# Substitutions in a minibinder against a DUF4242 domain-containing protein

Our target is a DUF4242 domain-containing protein from an Actinomycetota bacterium.

Target sequence: MGYYMLFQHSPGAASDTPLGIHVRKADVNALCVFSSGEAAATARDAAAPDYYMEAVTPDDVVSLAAIHGVDVVALDAYQAKPTTLVRTVDVVEALTS

Starting binder, 88 residues: SEEEEPGSIFGLFEHLENAEVKEEYRDLSEEELLELFRKYGLSDKDFEIFKGFNITYVLIVEKEVNGETRRFMILLDEDGNQFIAVLN

Predicted structure:
């Protein structure tokens, strides 16, 4: 199973900025991860047209979450269906098992 | 041909599809949900994340992976959003 993220170019930074979403009910920011290229393209078209898509591993997701101080991942956000939230501490196990 | 039902709580994570449901809870109060989190070793910080949602359904499920029992808590809110926490 492959995962994808969307990134905005960030000149002068060590890495580009990943797409996130503010989860209003919990007042937290979540890192957006997509379970298919189609899901990522849908989110890009709906919310982030200037972002580019990149394949990521669950370990990449954990590293990016740590860099950006994010404790929650939103899987397949910006779709016409409910989303799934996963704690960053659970990402490797939840996304690989 | 057979297909998965729309709205299956396992439809987003195929690897949990064959997991065994061990506990099921519906419409817990805020206090009951906190007690459940503490029973399974989830932090009060984790509880604060979910406190703002109207959680209507909680499952504790188990799956054997490489001879080890792996446990997960699955929460659903009133809007159908799913939360998954790894227990162990």
């Amino acid at each position: 199973m492959g995962y994808y993220m969307l990134f905005q170019h960030s000149p002068g930074a060590a890495s580009d900025t990943p797409l996130g979403i503010h989860v209003r009910k919990a007042d937290v920011n979540a890192l957006c991860v997509f379970s298919s290229g189609e899901a990522a393209a849908t989110a890009r078209d709906a919310a982030a047209p200037d972002y580019y898509m990149e394949a990521v591993t669950p370990d990449d997701v954990v590293s990016l979450a740590a860099i950006h101080g994010v404790d929650v991942v939103a899987l397949d956000a910006y779709q016409a269906k409910p989303t799934t939230l996963v704690r960053t501490v659970d990402v490797v196990e939840a996304l690989t098992s | 041909s057979e297909e998965e039902e729309p709205g299956s709580i396992f439809g987003l994570f195929e690897h949990l599809e064959n997991a065994e449901v061990k506990e099921e809870y519906r419409d817990l109060s805020e206090e009951e949900l906190l007690e459940l989190f503490r029973k399974y070793g989830l932090s009060d910080k984790d509880f604060e994340i979910f406190k703002g949602f109207n959680i209507t359904y909680v499952l504790i499920v188990e799956k054997e992976v490489n001879g080890e029992t792996r446990r997960f808590m699955i929460l659903l809110d009133e809007d159908g959003n799913q939360f998954i926490a790894v227990l162990n």

None of these binders has been made or tested, so every structure and binding effect here is a prediction.

## V86A

We begin with V86A, and predicted binding improves on the starting binder, our current lead. Position 86 sits in the binder's fourth strand. Valine and alanine both make a backbone hydrogen bond to target D90 and rest against D90 and E93. The gains come elsewhere: binder V65 meets target S97, and binder F72 meets target A94. Perhaps the smaller side chain lets these surfaces settle together. We carry V86A forward.

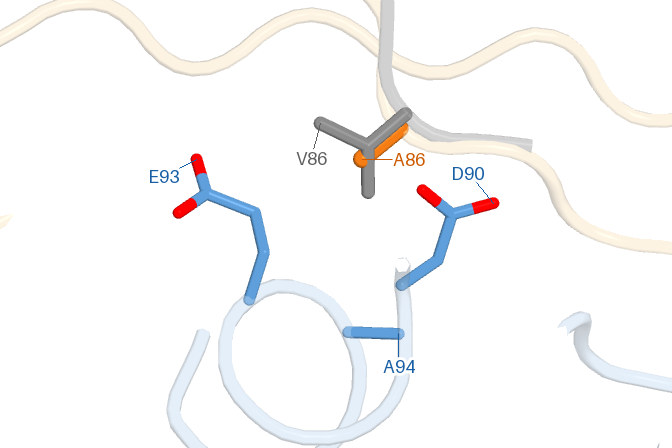
V86A beside target D90, E93 and A94, with the old side chain in gray, the new one in orange and target residues in blue. Only one of the repeated predictions is pictured each time, with dashes for its possible hydrogen bonds; the description keeps to bonds found in a majority of the models.

## Q82R

After Q82R, the binder is predicted to hold the target more loosely than the current lead does. Like glutamine, arginine in this fourth-strand position pairs its backbone with target T83 and L85, and both touches and hydrogen-bonds to T84. But binder H15, V65 and R70 lose packing against target L95, S97 and E93, respectively. The longer, charged side chain may disturb the wider fit. We keep glutamine.

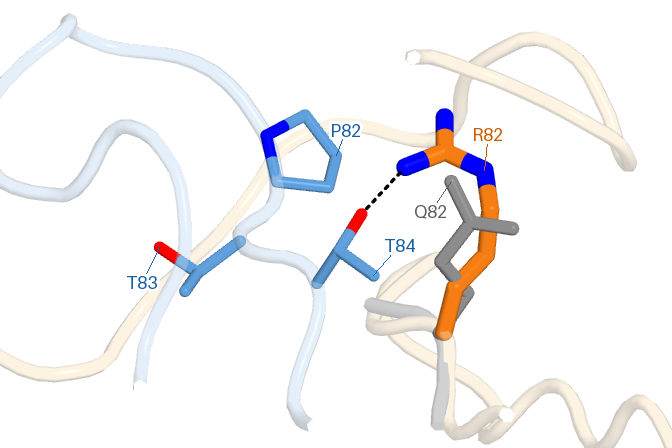
Q82R with target P82, T83 and T84.

## E24S and N54D

With E24S and N54D, the binder may well bind less avidly than the current lead, according to the prediction. Position 24 lies in the binder's first strand and position 54 in a loop. Neither has a lasting contact with the target, before or after, so the contacts leave this loss unexplained. We keep neither substitution.

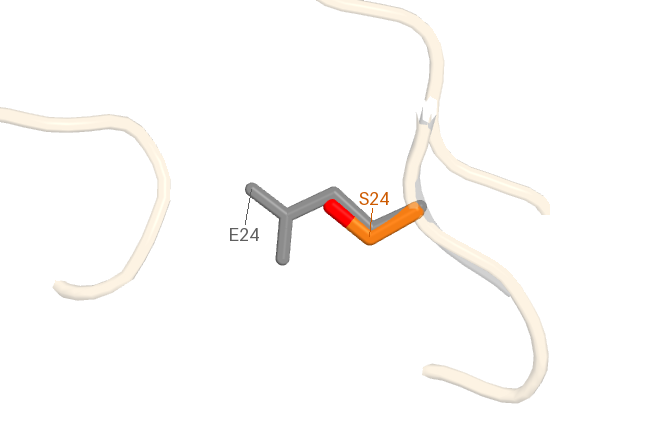
E24S, with no target residue near enough to be drawn.

## R70E and I84D

We set the variant with R70E and I84D against the current lead, and its predicted binding is far inferior. Binder R70, in the third strand, lies against target E93, forms a salt bridge with it and hydrogen-bonds to S97. Binder I84, in the fourth, touches target T84 and pairs backbones with L85.

The variant cannot be placed reliably on the target. Glutamate could repel E93, and aspartate could be costly to bury beside the paired strands, but we cannot separate the two effects. Both are dropped.

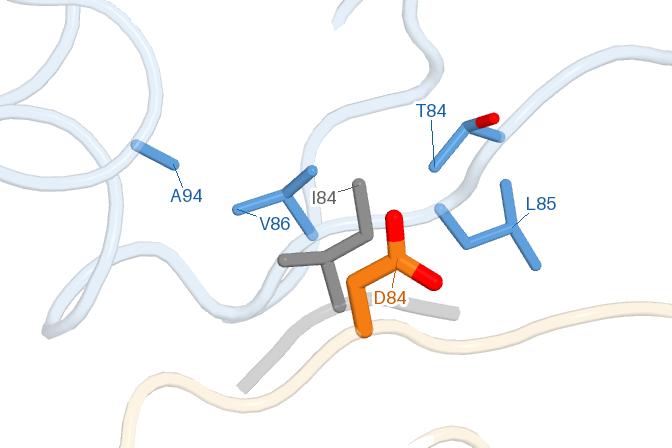
I84D with target T84, L85, V86 and A94.

## R70Q

Against the current lead, R70Q likely loses on predicted binding. Glutamine keeps none of arginine's contacts with target E93 and S97. Binder V65 also leaves S97, although binder I49 picks up target R87. This time position 70 changes alone, and the result suggests that a neutral polar group cannot replace a long, positive side chain opposite E93. Arginine stays.

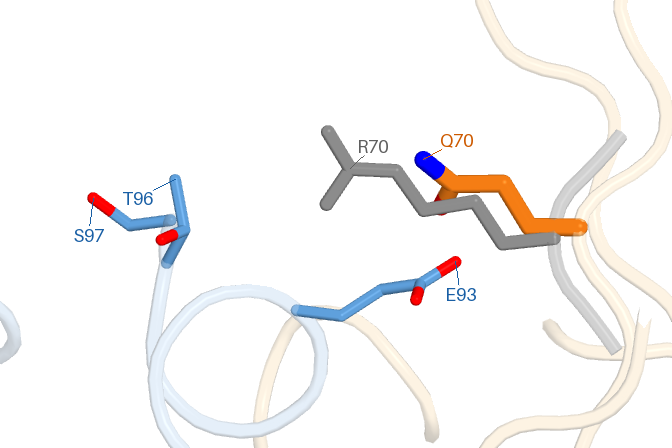
R70Q with target E93, T96 and S97.

## D46L

Next is D46L, and predicted binding deteriorates sharply relative to the current lead. Aspartate, in the binder's third helix, rests against target R87 and forms a salt bridge with it. With leucine, no dependable arrangement of the complex emerges. A plausible reason is that a hydrocarbon side chain offers the arginine neither an opposite charge nor a hydrogen bond. We keep aspartate.

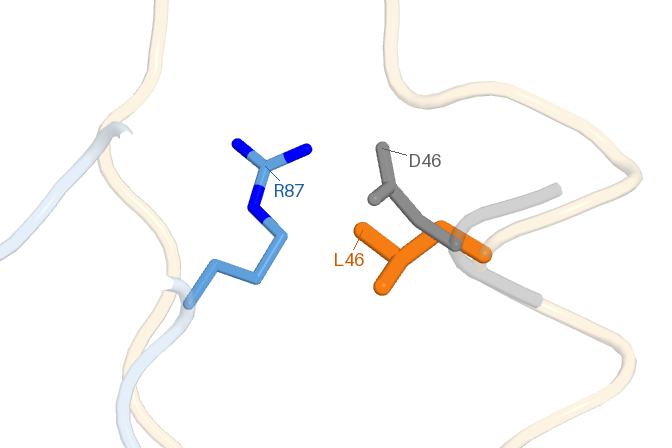
D46L with target R87.

## F83W

After F83W, the binder is expected to grip the target less tightly than the current lead does. Phenylalanine, in the binder's fourth strand, sits against target L85. Tryptophan preserves that contact and reaches target V72 as well, so the contacts alone do not account for the loss. The larger ring may simply fit less comfortably. Phenylalanine stays.

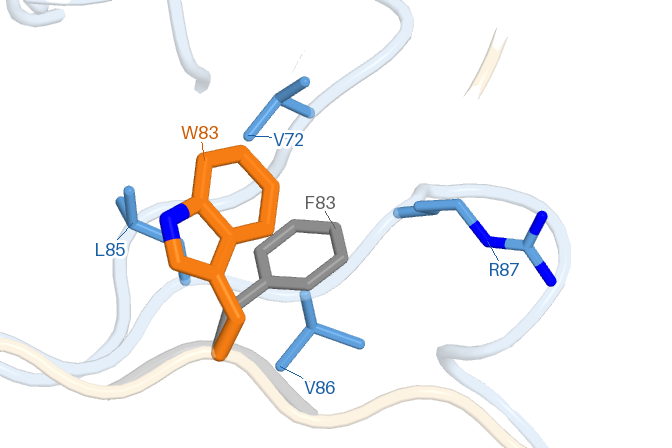
F83W with target V72, L85, V86 and R87.

## L12N and A86E

With L12N and A86E, the binder is predicted to bind far less avidly than the current lead. Binder L12 is a loop residue with no persistent target contact, while A86 nestles against target D90 and E93. The variant has no trustworthy placement on the target. Glutamate would bring bulk and negative charge up against two acids, though losing leucine could also unsettle the binder itself. We drop both.

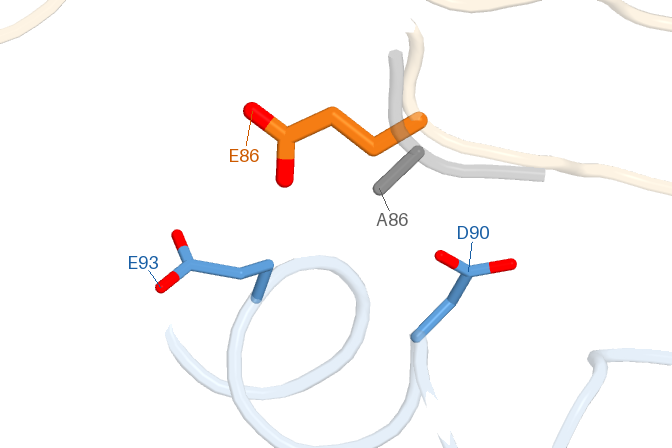
A86E with target D90 and E93.

## F53L

The F53L variant is compared with the current lead, and its computed binding is much weaker. In this binder loop, leucine touches target K25 and A26 just as phenylalanine does. Farther away, binder F13 and H15 both lose target L95, and binder V65 loses S97. We might infer that the broad aromatic ring helps seat the whole binder in a way leucine cannot. We keep F53.

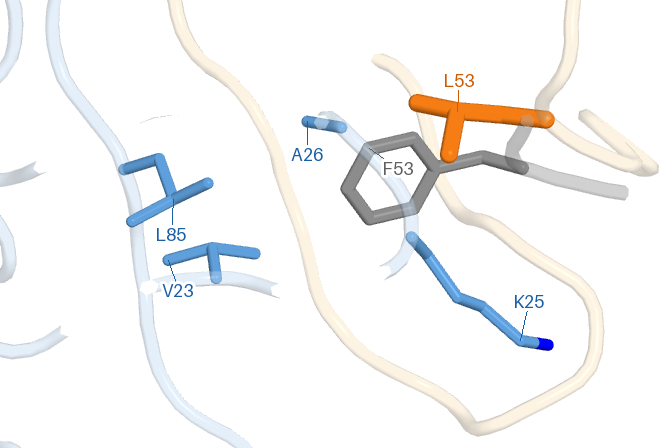
F53L with target V23, K25, A26 and L85.

## F13V and Q82N

Against the current lead, F13V with Q82N likely loses on modelled binding. From its loop, binder F13 reaches target L75, A94 and L95, whereas valine makes no stable contact. Asparagine at binder position 82 retains the backbone pairing and still touches target T84, but loses the hydrogen bond to it. Binder V65 also parts from target S97. Both replacements are shorter, and either may cost useful reach. Neither goes forward.

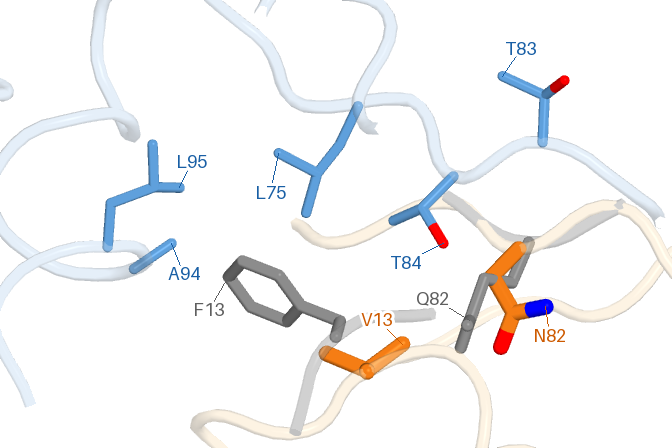
Q82N and F13V with target L75, T83, T84, A94 and L95.

## H15T and A86V

For H15T with A86V, predicted binding declines from the current lead. Histidine, in a binder loop, lies against target L95 and S97, while threonine only grazes A94. Valine at 86 keeps alanine's contacts with target D90 and E93, but binder F13, V65 and F72 lose target L95, S97 and E93, respectively. A86V undoes our earlier gain, so we cannot pin the decline on H15T. Both are set aside.

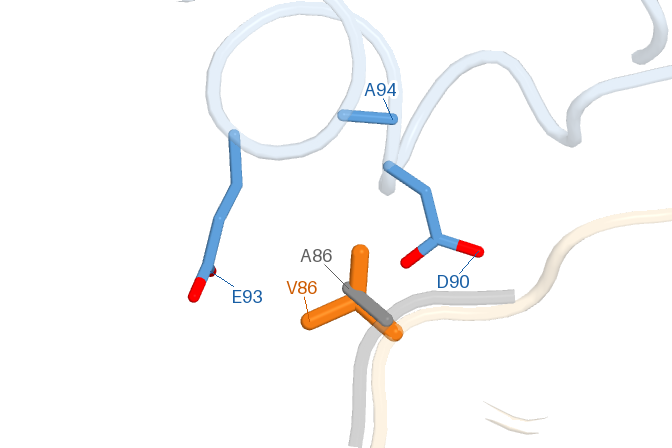
A86V with target D90, E93 and A94.

## D46S

After D46S, the binder is predicted to hold on more loosely than the current lead. Serine still touches target R87, but a hydrogen bond replaces the salt bridge. Taken with the large loss for leucine, this suggests that a polar group here does part of the job and a negative charge does it better. D46 remains.

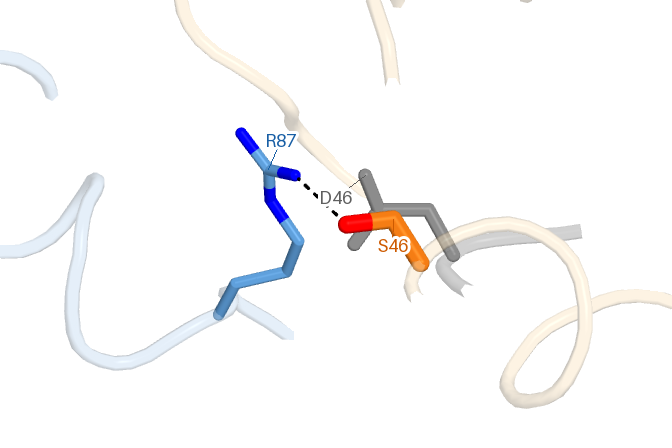
D46S with target R87.

## L16F and A85L

With L16F and A85L, the binder may well bind more avidly than the current lead, as modelled. At binder loop position 16, leucine has no regular target contact, but phenylalanine meets target A94. In the fourth strand, alanine only brushes target R87 and D90, while leucine settles against R87. Arginine's long carbon stem can suit such a nonpolar neighbor.

There are costs: binder F13 loses target L95, V65 loses S97, and D46 no longer lies snugly against R87. The added nonpolar contact may outweigh them, though we cannot credit either substitution alone. The pair enters the current lead.

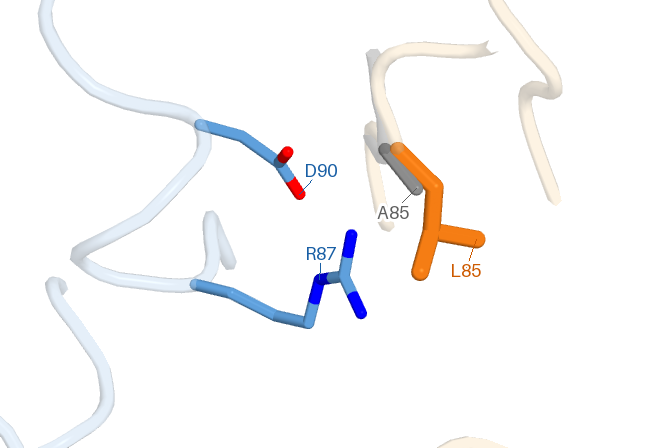
A85L with target R87 and D90.

## K63T

We compare the K63T variant with the current lead, and its predicted binding is far poorer. Lysine, in the binder's second strand, only skims target A94 and T96, and threonine makes no sustained contact. Such light contacts hardly explain so large a loss. Length or positive charge may matter near this end of the target chain. We keep lysine.

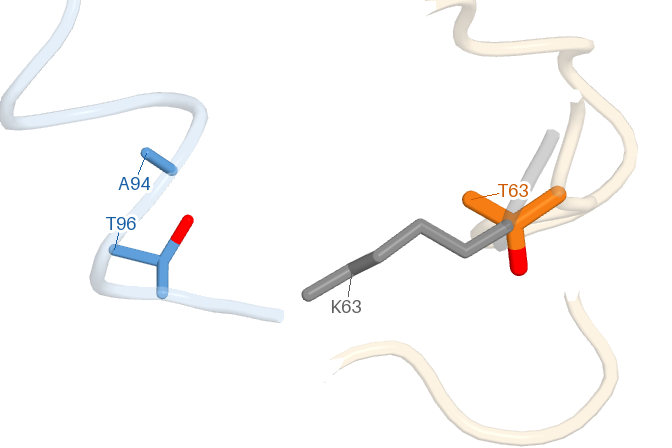
K63T with target A94 and T96.

## V65L and F83Y

Against the current lead, V65L with F83Y likely gives weaker predicted binding. In the binder's second strand, valine touches target T96, whereas leucine touches E93 and S97 instead. Tyrosine at binder position 83 keeps phenylalanine's contact with target L85. Either the shifted packing or the added hydroxyl could be responsible, and the contacts do not tell us which. We take neither.

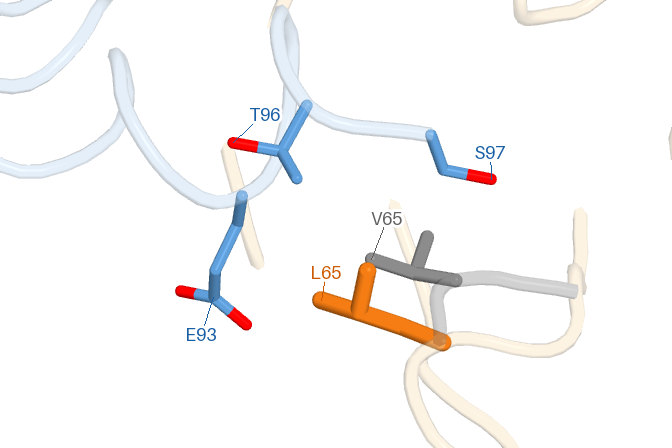
V65L with target E93, T96 and S97.

## N66R

For N66R, predicted binding stays about level with the current lead. Asparagine, in a binder loop, makes only glancing contact with target T96 and S97, while arginine rests against T96. Binder K63 gains a hydrogen bond to the T96 backbone, but binder H15 loses target S97 and F53 loses V23. These changes may roughly cancel, and we do not carry N66R forward.

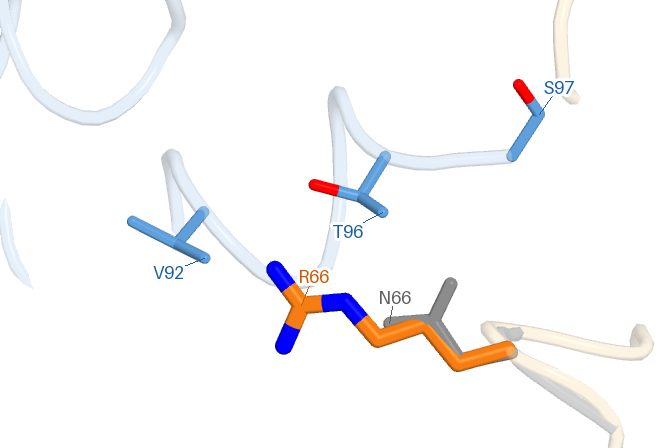
N66R with target V92, T96 and S97.

## N81F and I84K

After N81F and I84K, the binder is expected to hold the target far more loosely than the current lead does. Both sit in the binder's fourth strand. Phenylalanine trades asparagine's hydrogen bond to the target T83 backbone for packing against T83 and L85. Lysine keeps the backbone pairing with L85, but leaves T84 to touch A94 and hydrogen-bond to its backbone.

The binder shifts on the target. Its F72 gains target S97, while F13 loses L75 and H15 loses M1 and L95. The new contacts seem to come at the expense of the overall fit, though either substitution could be the cause. We drop both.

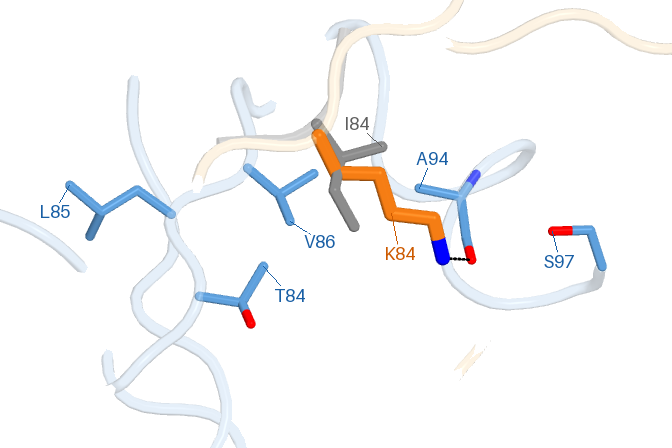
I84K with target T84, L85, V86, A94 and S97.

## K63R

With K63R, the binder is predicted to bind more avidly than the current lead. Where lysine just grazes target A94 and T96, arginine hydrogen-bonds to the backbones of E93, A94 and T96. This is where a target helix ends, and such ends typically expose carbonyl oxygens. Arginine's broad, positive tip can serve several at once, which would explain its advantage over both lysine and the short threonine. We keep K63R.

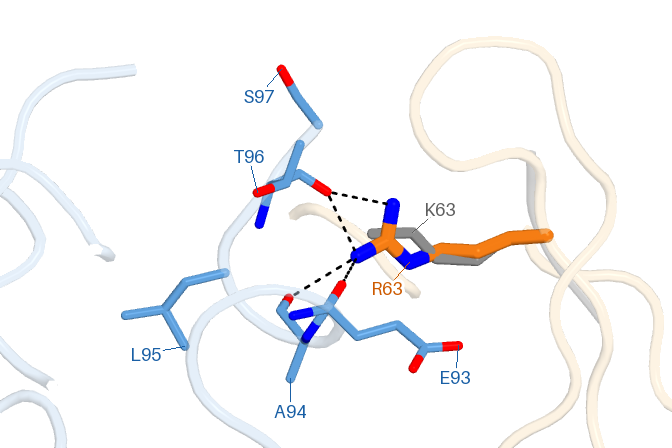
K63R with target E93, A94, L95, T96 and S97.

## What this target wants from a binder

The best design combines V86A, L16F, A85L and K63R. Its modelled interface is confident, and its predicted binding is far better than the starting binder's.

Final binder: SEEEEPGSIFGLFEHFENAEVKEEYRDLSEEELLELFRKYGLSDKDFEIFKGFNITYVLIVEREVNGETRRFMILLDEDGNQFILALN

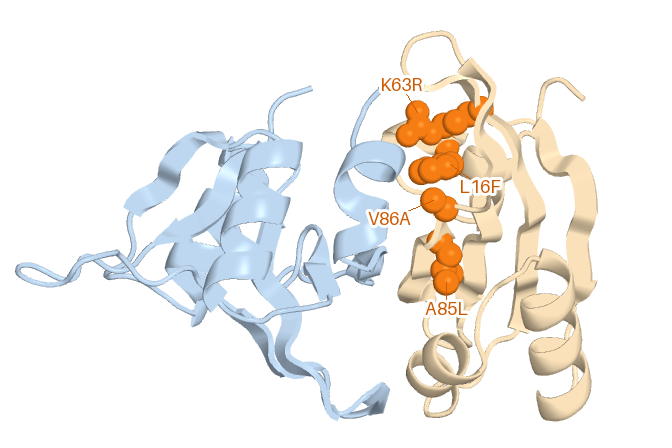
The final complex, with the target in pale blue, the binder in pale orange and side chains that differ from the start as orange spheres.

The predictions favor a binder strand paired with target T83 and L85. Along it, they favor keeping binder N81 and Q82 for hydrogen bonds, and F83 and I84 for nonpolar packing. Binder position 86 does best with a small alanine against target D90 and E93. Leucine at binder position 85, against target R87, is supported only together with F16.

Around that strand, the models favor matched charges: binder D46 opposite target R87, and binder R70 opposite target E93. Binder D79 also bridges to target K25, though we never vary it. At binder position 63, they prefer an arginine that reaches the backbone at the end of the target's last helix.

In the binder's loops, they favor the ring of F53 against target K25 and A26. F13 covers target Y3 and L75, and H15 meets M1, Y3, L95 and S97, although we change these two only in combinations.

The predictions discourage removing the charges at binder positions 46 and 70, shortening 63, replacing F53 with leucine, or putting arginine at 82 or tryptophan at 83. They also warn against charged residues at 84 and 86, with the caveat that each comes with a second substitution. Throughout, an extra contact is no guarantee of better predicted binding, so judge each substitution by the fit of the whole interface.